Engineer: What stands out at this site is a glutamate: an acidic side chain on a strand of the target, facing an arginine in the binder's third loop. The target is a 3-hydroxyacyl-ACP dehydratase from Chitinophagaceae, possibly one domain of it, and the binder is a nanobody. Here are the two sequences.

Target: MLLQNNFFAIQATHTEAQRIVASCTIDPEHAIFEGHFPKQPVVPGVCMVQMIKEILEQGIGKKLFLRAASQLKFLQLLVPQKGAIITADLSWKTDDENRYILTASLLYEEKAVMKMNAHFTEM

Starting binder: QVQLVESGGGLVQPGGSLRLSCAASGFTIKYASMNWYRQVPGQGLEWVTSINFQGTPRYADSVKGRFTVSRDNPKSTVSLQMNSLKPEDTGVYYCMAVKVSRRVKKHWGQGTQVTVSS

Predicted complex (target, then binder):
């Protein structure tokens, strides 16, 4: 599923060798919110994970496969609003087996909405 | 020192046009999202439009088709062309930059008054 420039859009990025910080917006009128939930749109957790994966792929320049999410915490509901800025903060390491070990957060108004530790491999 | 200065506000009749400008100093706007918000009397701060670091614009429904945002990175300016102005467009217009570095920071201008009235 390709969410970038459909469900969410990157507004600006800062990239270092093993870190990316991105400012993002989410389309509150996206069809996903018709099912989740008709009178109270809430960003699904799977969409947050996919957003992080796509931002990581852009930062690394490679297609990735999510092997495992070793920790995944949803700390607050994220209600989509037009123009609202979501910060993605990703840091990773590579191991000797060519795996990407990711630590990521999504923040809204300086409060963490979601935190994730996960392992990815190159596809 | 990051600074954003808006200009181009004023009094205009309904149906008229104004062009707002936001001059940035103390950082490069090349890597920032640039935004316009407005404070409408009796309402809270309202998002109007954004233009991302790649030049892609987005608009609030209330201004689509009437407003056009643009950026000129070499000149460190962002412009807002406002056509077919309505009395409900009256307010103080603020430029806001989302500067992304190791942290995401918002920087606000001081605002410029737009008044649409007969």
């Amino acid at each position: 599923m390709l969410l970038q420039n459909n469900f969410f859009a990157i507004q600006a990025t800062h990239t270092e060798a093993q870190r990316i910080v991105a400012s993002c917006t989410i389309d509150p009128e996206h069809a996903i919110f018709e099912g989740h939930f008709p009178k109270q749109p809430v960003v699904p957790g799977v969409c947050m994970v996919q957003m992080i994966k796509e931002i990581l792929e852009q930062g690394i320049g490679k297609k990735l496969f999510l092997r495992a999410a070793s920790q995944l915490k949803f700390l607050q509901l994220l209600v989509p609003q037009k123009g609202a800025i979501i910060t993605a903060d990703l840091s990773w390491k590579t191991d000797d087996e060519n795996r990407y070990i990711l630590t990521a957060s999504l923040l809204y108004e300086e409060k963490a909405v979601m935190k994730m530790n996960a392992h990815f491999t190159e596809m | 020192q990051v600074q954003l200065v808006e200009s181009g506000g004023g009094l205009v009749q309904p149906g008229g046009s104004l062009r707002l400008s936001c001059a940035a100093s103390g950082f490069t706007i090349k890597y920032a999202s640039m935004n316009w918000y407005r404070q409408v009397p009796g309402q809270g701060l309202e998002w109007v439009t954004s233009i991302n670091f790649q030049g892609t614009p987005r608009y609030a429904d209330s201004v689509k088709g009437r407003f056009t945002v643009s950026r000129d990175n070499p000149k460190s300016t962002v412009s807002l062309q406002m056509n077919s102005l309505k009395p409900e467009d009256t307010g103080v217009y603020y430029c806001m930059a989302v500067k992304v570095s190791r942290r995401v920071k918002k920087h606000w201008g001081q605002g410029t008054q737009v008044t649409v009235s007969s």

Analyst: That glutamate is the target's Glu16, and the arginine is the binder's Arg102. Numbers run sequentially along each chain, not in an antibody scheme. Every structure and every binding change we discuss is a model's calculation, not a lab measurement.

In the starting model, the binder's CDR3 also sets Val100 on the target's Ala12, Thr13, His14 and Val21, Val98 on Ile85, and Val104 on Thr87. CDR2 follows the target strand: Asn52 hydrogen-bonds to the backbone of Ile10, and Phe53 pairs backbone to backbone with Gln11. In the framework, Trp47 packs against Lys82 and Gly83, while Asp61 forms a salt bridge with Lys82. This design is the first incumbent.

Engineer: Start in CDR3, where the binder's Val98 rests on the target's Ile85. Val98Ala: good idea or bad idea for binding?

Analyst: Bad idea; binding is predicted to drop a long way, so the incumbent stays. Valine gives Ile85 a greasy partner. With alanine the model can't settle on a confident complex, so there are no new contacts to read. Alanine's smaller nonpolar surface may be too little here.

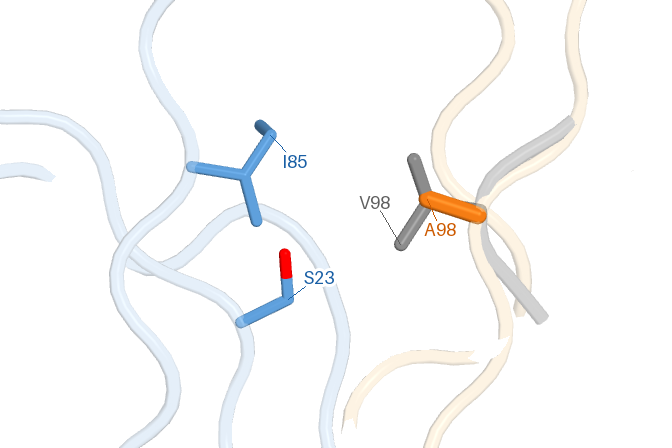
Val98Ala laid onto the earlier design's pose, with the old side chain in gray, the new one in orange and the target's Ser23 and Ile85 in blue. Throughout, dashed lines are the polar contacts of just the one model drawn; only those that persist from model to model count as bonds in the text.

Engineer: Next round, two positions along CDR3. Val100 packs on the target's Ala12, Thr13, His14 and Val21. Is the Val100Leu variant predicted to be the better binder here?

Analyst: No, predicted much worse, and the incumbent holds. Leucine is just as nonpolar, yet the complex loses its confident pose. Since the chemistry barely changes, the likelier problem is size: leucine is larger, and this spot may have no room to spare.

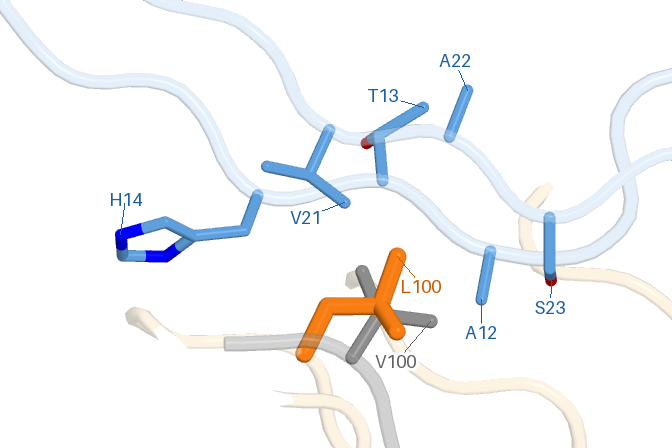
Val100Leu, with the target's Ala12, Thr13, His14, Val21, Ala22 and Ser23.

Engineer: Right beside it is the binder's Ser101, which only grazes the target's His14 and Val21. What's the likely effect of Ser101Asn?

Analyst: Likely a loss in binding, by a plain margin in the prediction, so the incumbent is unchanged. Serine contributes little contact of its own, and the asparagine version has no reliable pose to compare. Asparagine is bulkier, which may be what this position tolerates poorly.

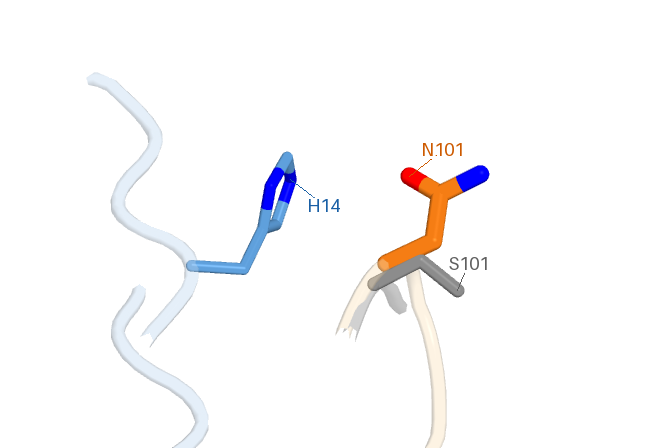
Ser101Asn, with the target's His14.

Engineer: This round has two mutations together: Ser33Ala in CDR1 and Phe53Trp in CDR2. Both residues pack on the target's Gln11, and Phe53 also covers Ala12. Good idea or bad idea?

Analyst: Good idea, according to the model: affinity is predicted to rise, and the pair becomes the incumbent. The listed contacts hardly move. Ala33 still packs on Gln11, and Trp53 keeps both the packing and the backbone pairing. Lys64 in the binder's framework no longer sits near the target's Lys82, which removes a like-charge neighbor. Trp53's larger aromatic surface may help too, but the mutations came together, so neither can claim the gain.

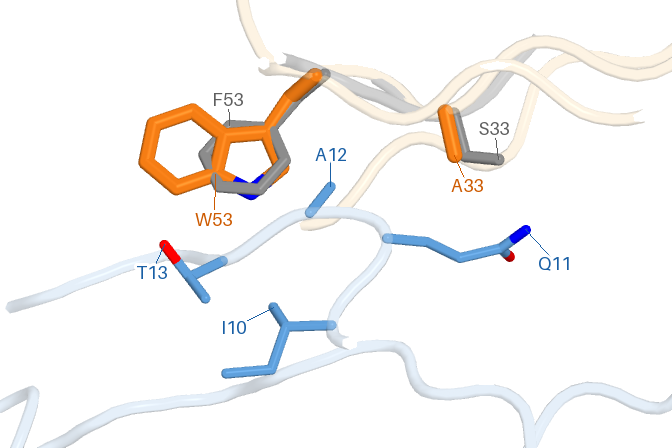
Ser33Ala and Phe53Trp, with the target's Ile10, Gln11, Ala12 and Thr13.

Engineer: Stay in CDR1. Ala32 lightly touches the target's Ala12. Is the Ala32Asp variant predicted to be the better binder?

Analyst: No, predicted worse, so the double mutant remains the incumbent. Asp32 makes the same light contact with Ala12 that Ala32 did. A plausible reason is charge: aspartate brings a negative charge up to a nonpolar alanine and gains no listed partner for it.

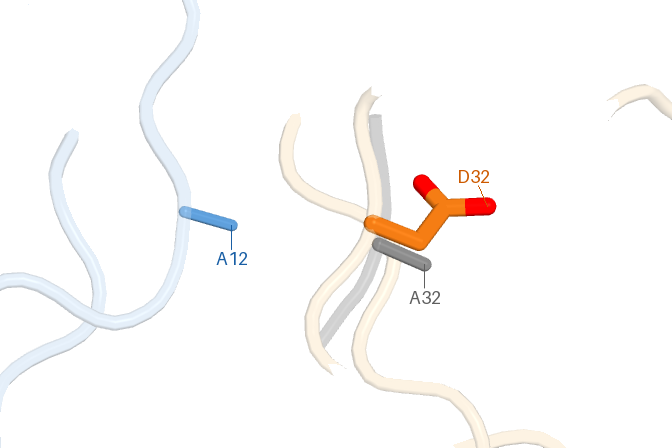
Ala32Asp, with the target's Ala12.

Engineer: Back to the binder's Ser101, beside the target's His14 and Val21. What's the likely effect of Ser101Pro?

Analyst: Likely a loss in binding, and a large one in the prediction. The incumbent stays. Serine's light contacts can't account for a drop that size, and the proline variant has no confident pose. Proline is rigid and restricts the backbone, so it may disturb the loop that carries Val100 and Arg102.

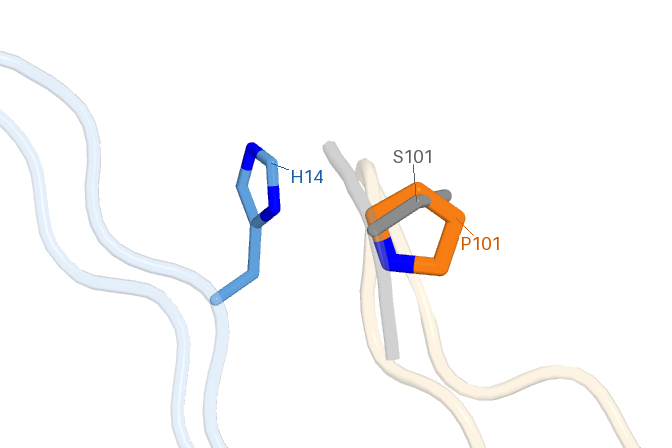
Ser101Pro, with the target's His14.

Engineer: Same position, opposite character: Ser101Gly takes the side chain away. Good idea or bad idea for binding?

Analyst: Neither, really. Binding is predicted to hold about steady, and the incumbent is kept. Gly101 grazes His14 and Val21 just as Ser101 did. That suggests the serine's hydroxyl does little for binding here.

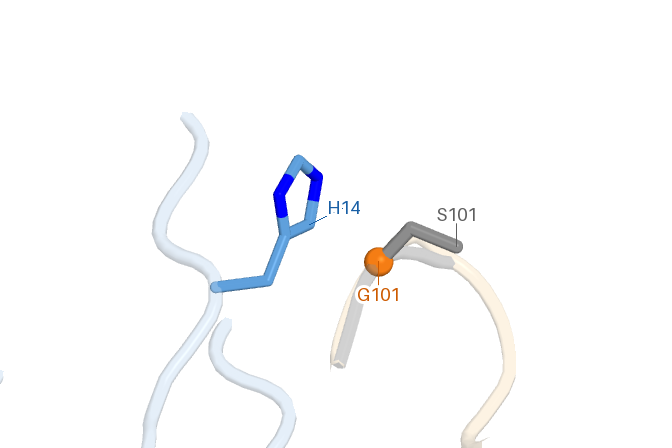
Ser101Gly, with the target's His14.

Engineer: Now CDR2. In the incumbent, the binder's Arg58 sits lightly against the target's Asn5, Ala9 and Thr25; its hydrogen bond to Thr25 in the starting model is no longer listed. Is the Arg58Glu variant predicted to be the better binder?

Analyst: Yes, predicted better, and it becomes the incumbent. Glu58 hydrogen-bonds to both Gln11 and Thr25 on the target, replacing loose contact with two polar partners. There is a small cost, as Trp53's packing on Gln11 drops off the list. The likely reason for the gain is that a shorter, acidic side chain suits these two polar neighbors.

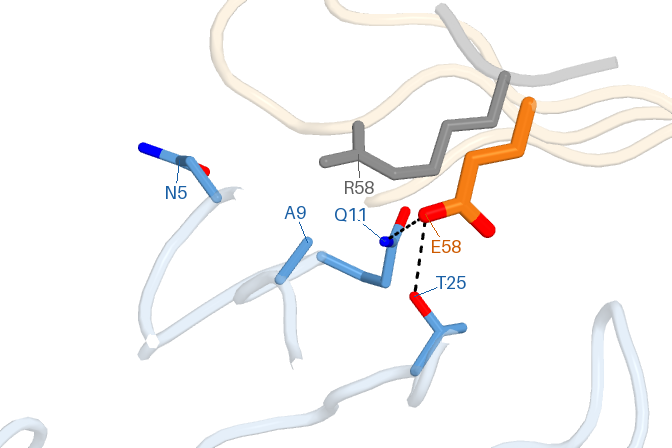
Arg58Glu, with the target's Asn5, Ala9, Gln11 and Thr25.

Engineer: Also in CDR2, Asn52 uses its side chain to hydrogen-bond to the backbone of the target's Ile10, and it packs on Gln11. What's the likely effect of Asn52Val?

Analyst: Likely a loss in binding, predicted to be large, so the incumbent stands. Valine's side chain can't hydrogen-bond, so the link to Ile10's backbone can't be made. The model finds no confident pose for the variant, which fits that bond mattering.

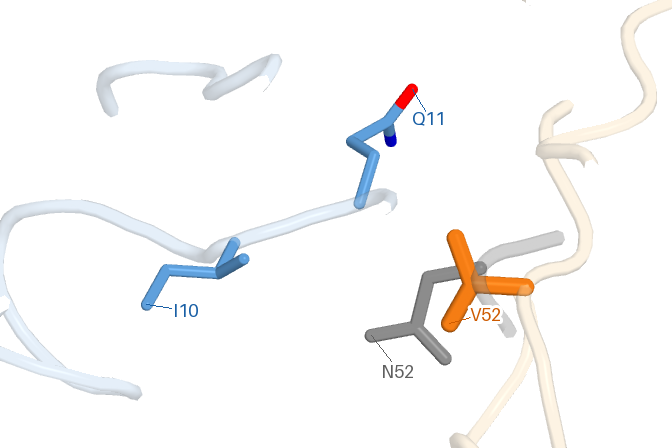
Asn52Val, with the target's Ile10 and Gln11.

Engineer: Return to Val100 in CDR3, still packed on the target's Ala12, Thr13, His14 and Val21. Val100Tyr would put an aromatic ring there. Good idea or bad idea?

Analyst: Bad idea; binding is predicted to fall sharply, and the incumbent stays. No confident pose comes back. Tyrosine is far larger than valine and adds a polar hydroxyl, so crowding is again the simplest inference.

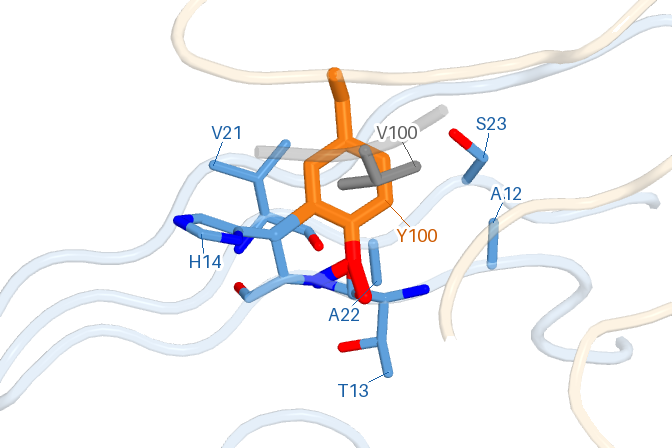
Val100Tyr, with the target's Ala12, Thr13, His14, Val21, Ala22 and Ser23.

Engineer: Near the end of CDR3, the binder's Lys106 brushes the target's Ile85. Is the Lys106Ser variant predicted to be the better binder?

Analyst: No, predicted far worse, so the incumbent doesn't change. The contacts don't explain it. Lys106 has only a slight touch on Ile85 to lose, and the serine variant has no dependable pose to examine.

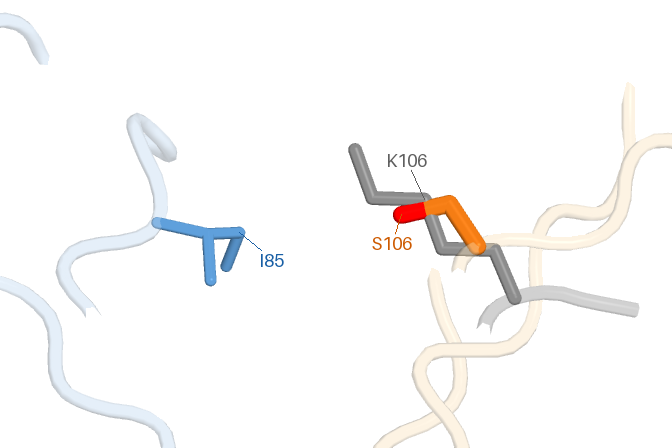
Lys106Ser, with the target's Ile85.

Engineer: Val100Leu gets another round, this time with Ala33, Trp53 and Glu58 in place. What's the likely effect on this background?

Analyst: Likely a loss in binding, again predicted to be large, and the incumbent is kept. Val100 still has its four target neighbors, and leucine still yields no confident pose. The changes elsewhere haven't made the extra bulk acceptable.

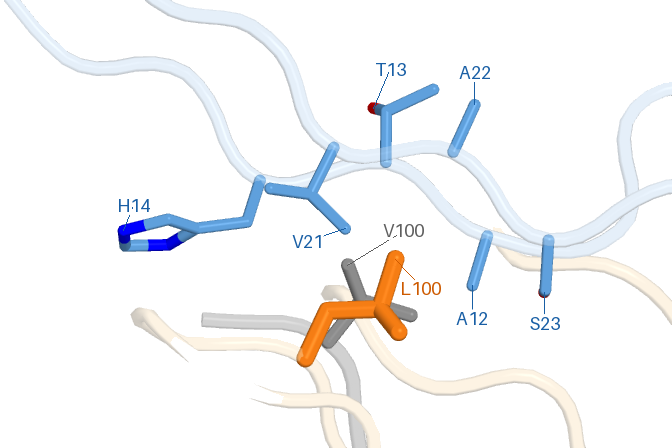
Val100Leu on the later background, with the target's Ala12, Thr13, His14, Val21, Ala22 and Ser23.

Engineer: Now the arginine we opened with. The binder's Arg102 forms a salt bridge with the target's Glu16, and its backbone hydrogen-bonds to Arg19. Arg102Leu: good idea or bad idea?

Analyst: Bad idea; binding is predicted to drop heavily, and the incumbent stays. Leu102 only skims His14, Glu16, Arg19 and Val21. The salt bridge is gone, and so is the backbone hydrogen bond. An uncharged side chain can't answer Glu16's negative charge, which probably accounts for much of the loss.

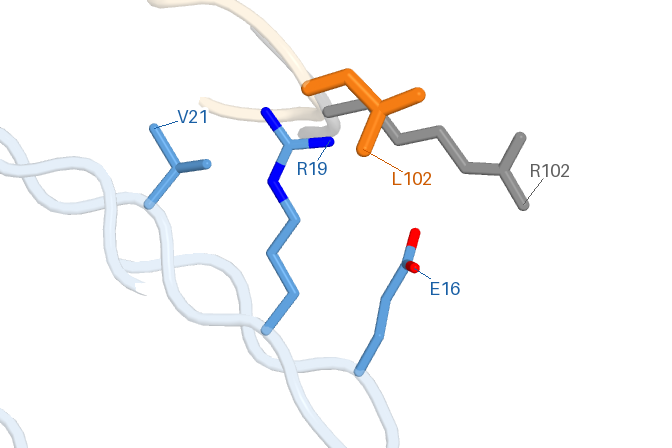
Arg102Leu, with the target's Glu16, Arg19 and Val21.

Engineer: Over to CDR1, where the binder's Tyr31 lightly touches the target's Ala12 and Thr13. Is the Tyr31Lys variant predicted to be the better binder?

Analyst: Yes, predicted better, and it becomes the incumbent. The contacts don't show why: Lys31 keeps only a faint touch on Ala12 and gains no listed partner. The gain is best taken as a prediction without a visible cause.

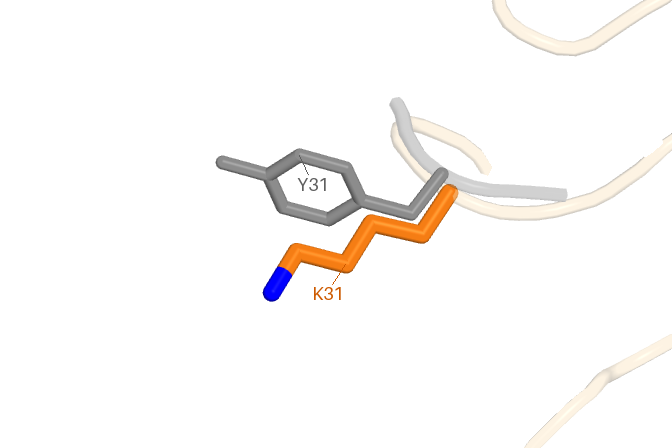
Tyr31Lys, with no target residue close enough to be drawn.

Engineer: Position 53 in CDR2 again. Trp53 now packs on the target's Gln11, Ala12 and Thr13 and keeps its backbone pairing with Gln11. What's the likely effect of Trp53Tyr?

Analyst: Likely a gain in binding, so Tyr53 joins the incumbent. It keeps the packing and the backbone pairing, adds Ile10 to the surface it covers, and hydrogen-bonds to the target's Gln58. Tyrosine combines an aromatic ring with a polar hydroxyl, a mix that seems to suit this partly greasy, partly polar patch.

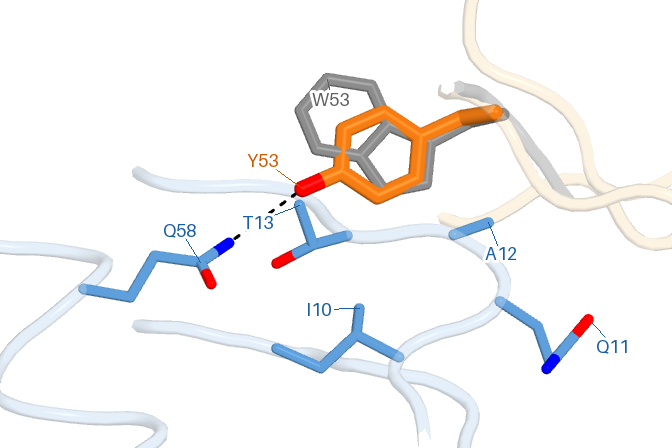
Trp53Tyr, with the target's Ile10, Gln11, Ala12, Thr13 and Gln58.

Engineer: Val98 in CDR3 once more. In this incumbent it only lightly meets the target's Ala12, Ser23 and Ile85. Val98Trp would fill much more space. Good idea or bad idea?

Analyst: Bad idea; predicted binding falls by a large margin, and the incumbent stays. The model offers no confident pose. Alanine did badly here as well, so the position seems to want valine's intermediate size, with tryptophan probably too big.

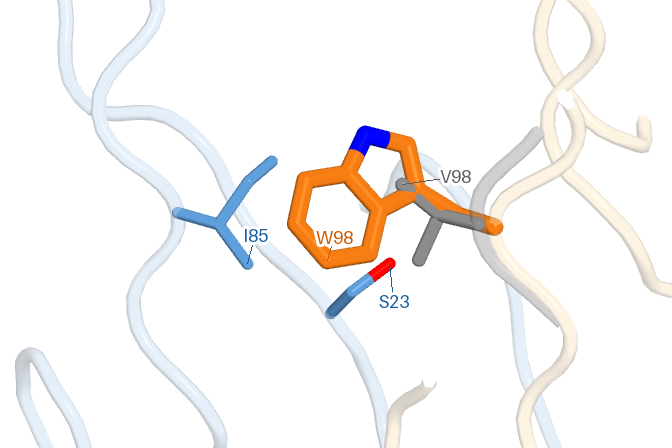
Val98Trp, with the target's Ser23 and Ile85.

Engineer: One for the new Tyr53, which packs on the target's Ile10, Gln11, Ala12 and Thr13 and hydrogen-bonds to Gln58. Is the Tyr53His variant predicted to be the better binder?

Analyst: No, predicted far worse, so the incumbent stays. His53 keeps the backbone pairing and its packing on Gln11 and Ala12, but loses Ile10, Thr13 and the bond to Gln58. Glu58's hydrogen bond to Gln11 goes too. Histidine's smaller, more polar ring probably covers this patch less well.

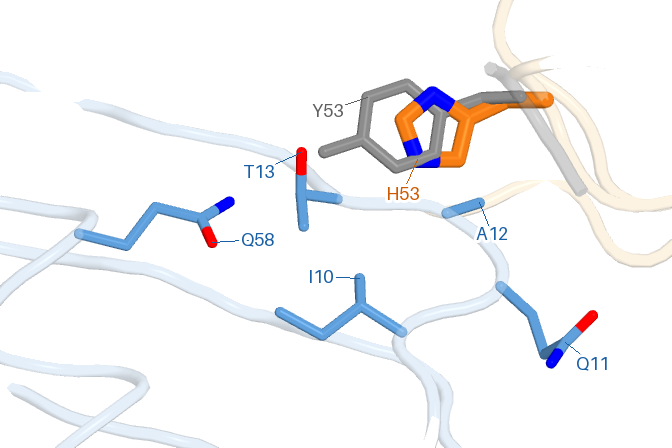
Tyr53His, with the target's Ile10, Gln11, Ala12, Thr13 and Gln58.

Engineer: So which design ends up as the overall best?

Analyst: The incumbent carrying Tyr31Lys, Ser33Ala, Phe53Tyr and Arg58Glu relative to the start. It is predicted to bind far better than the starting design, with a confident modelled interface, though whether it really binds is unknown.

Final design: QVQLVESGGGLVQPGGSLRLSCAASGFTIKKAAMNWYRQVPGQGLEWVTSINYQGTPEYADSVKGRFTVSRDNPKSTVSLQMNSLKPEDTGVYYCMAVKVSRRVKKHWGQGTQVTVSS

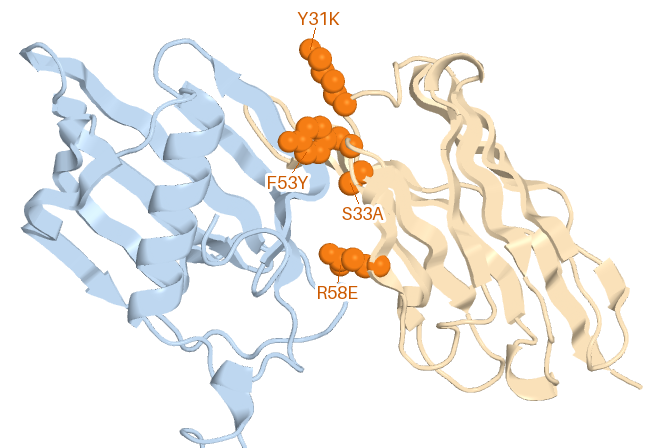
The whole final complex, target in pale blue and binder in pale orange, with the side chains that differ from the start as orange spheres.

Engineer: What does this target want from a binder?

Analyst: In CDR3, the predictions favor a compact, nonpolar side chain at 100, against Ala12, Thr13, His14 and Val21: valine holds, while leucine and tyrosine both fail. Position 98 also favors valine over something smaller or much larger. Position 102 wants a positive charge for Glu16. Between them, 101 should stay small, since serine and glycine are predicted equal, while asparagine and proline cost binding. Keep Lys106 as well, though its contacts don't say why.

In CDR2, keep a side chain at 52 that can hydrogen-bond to Ile10's backbone, as asparagine does. At 53 the predictions favor a large aromatic with a polar group: tyrosine beats tryptophan, and histidine falls well short. Tryptophan's edge over phenylalanine is less certain, because it arrived with Ser33Ala. At 58, glutamate is favored over arginine, meeting Gln11 and Thr25.

In CDR1, avoid a negative charge at 32. Lysine is favored at 31 for no visible reason, and alanine is acceptable at 33, its own effect unseparated. Trp47, Asp61 and Val104 also touch the target in the final model, but no mutation tests them. Overall, the predictions favor matching Glu16's charge, covering the strand around Gln11 with an aromatic, and not crowding the tight spots in CDR3.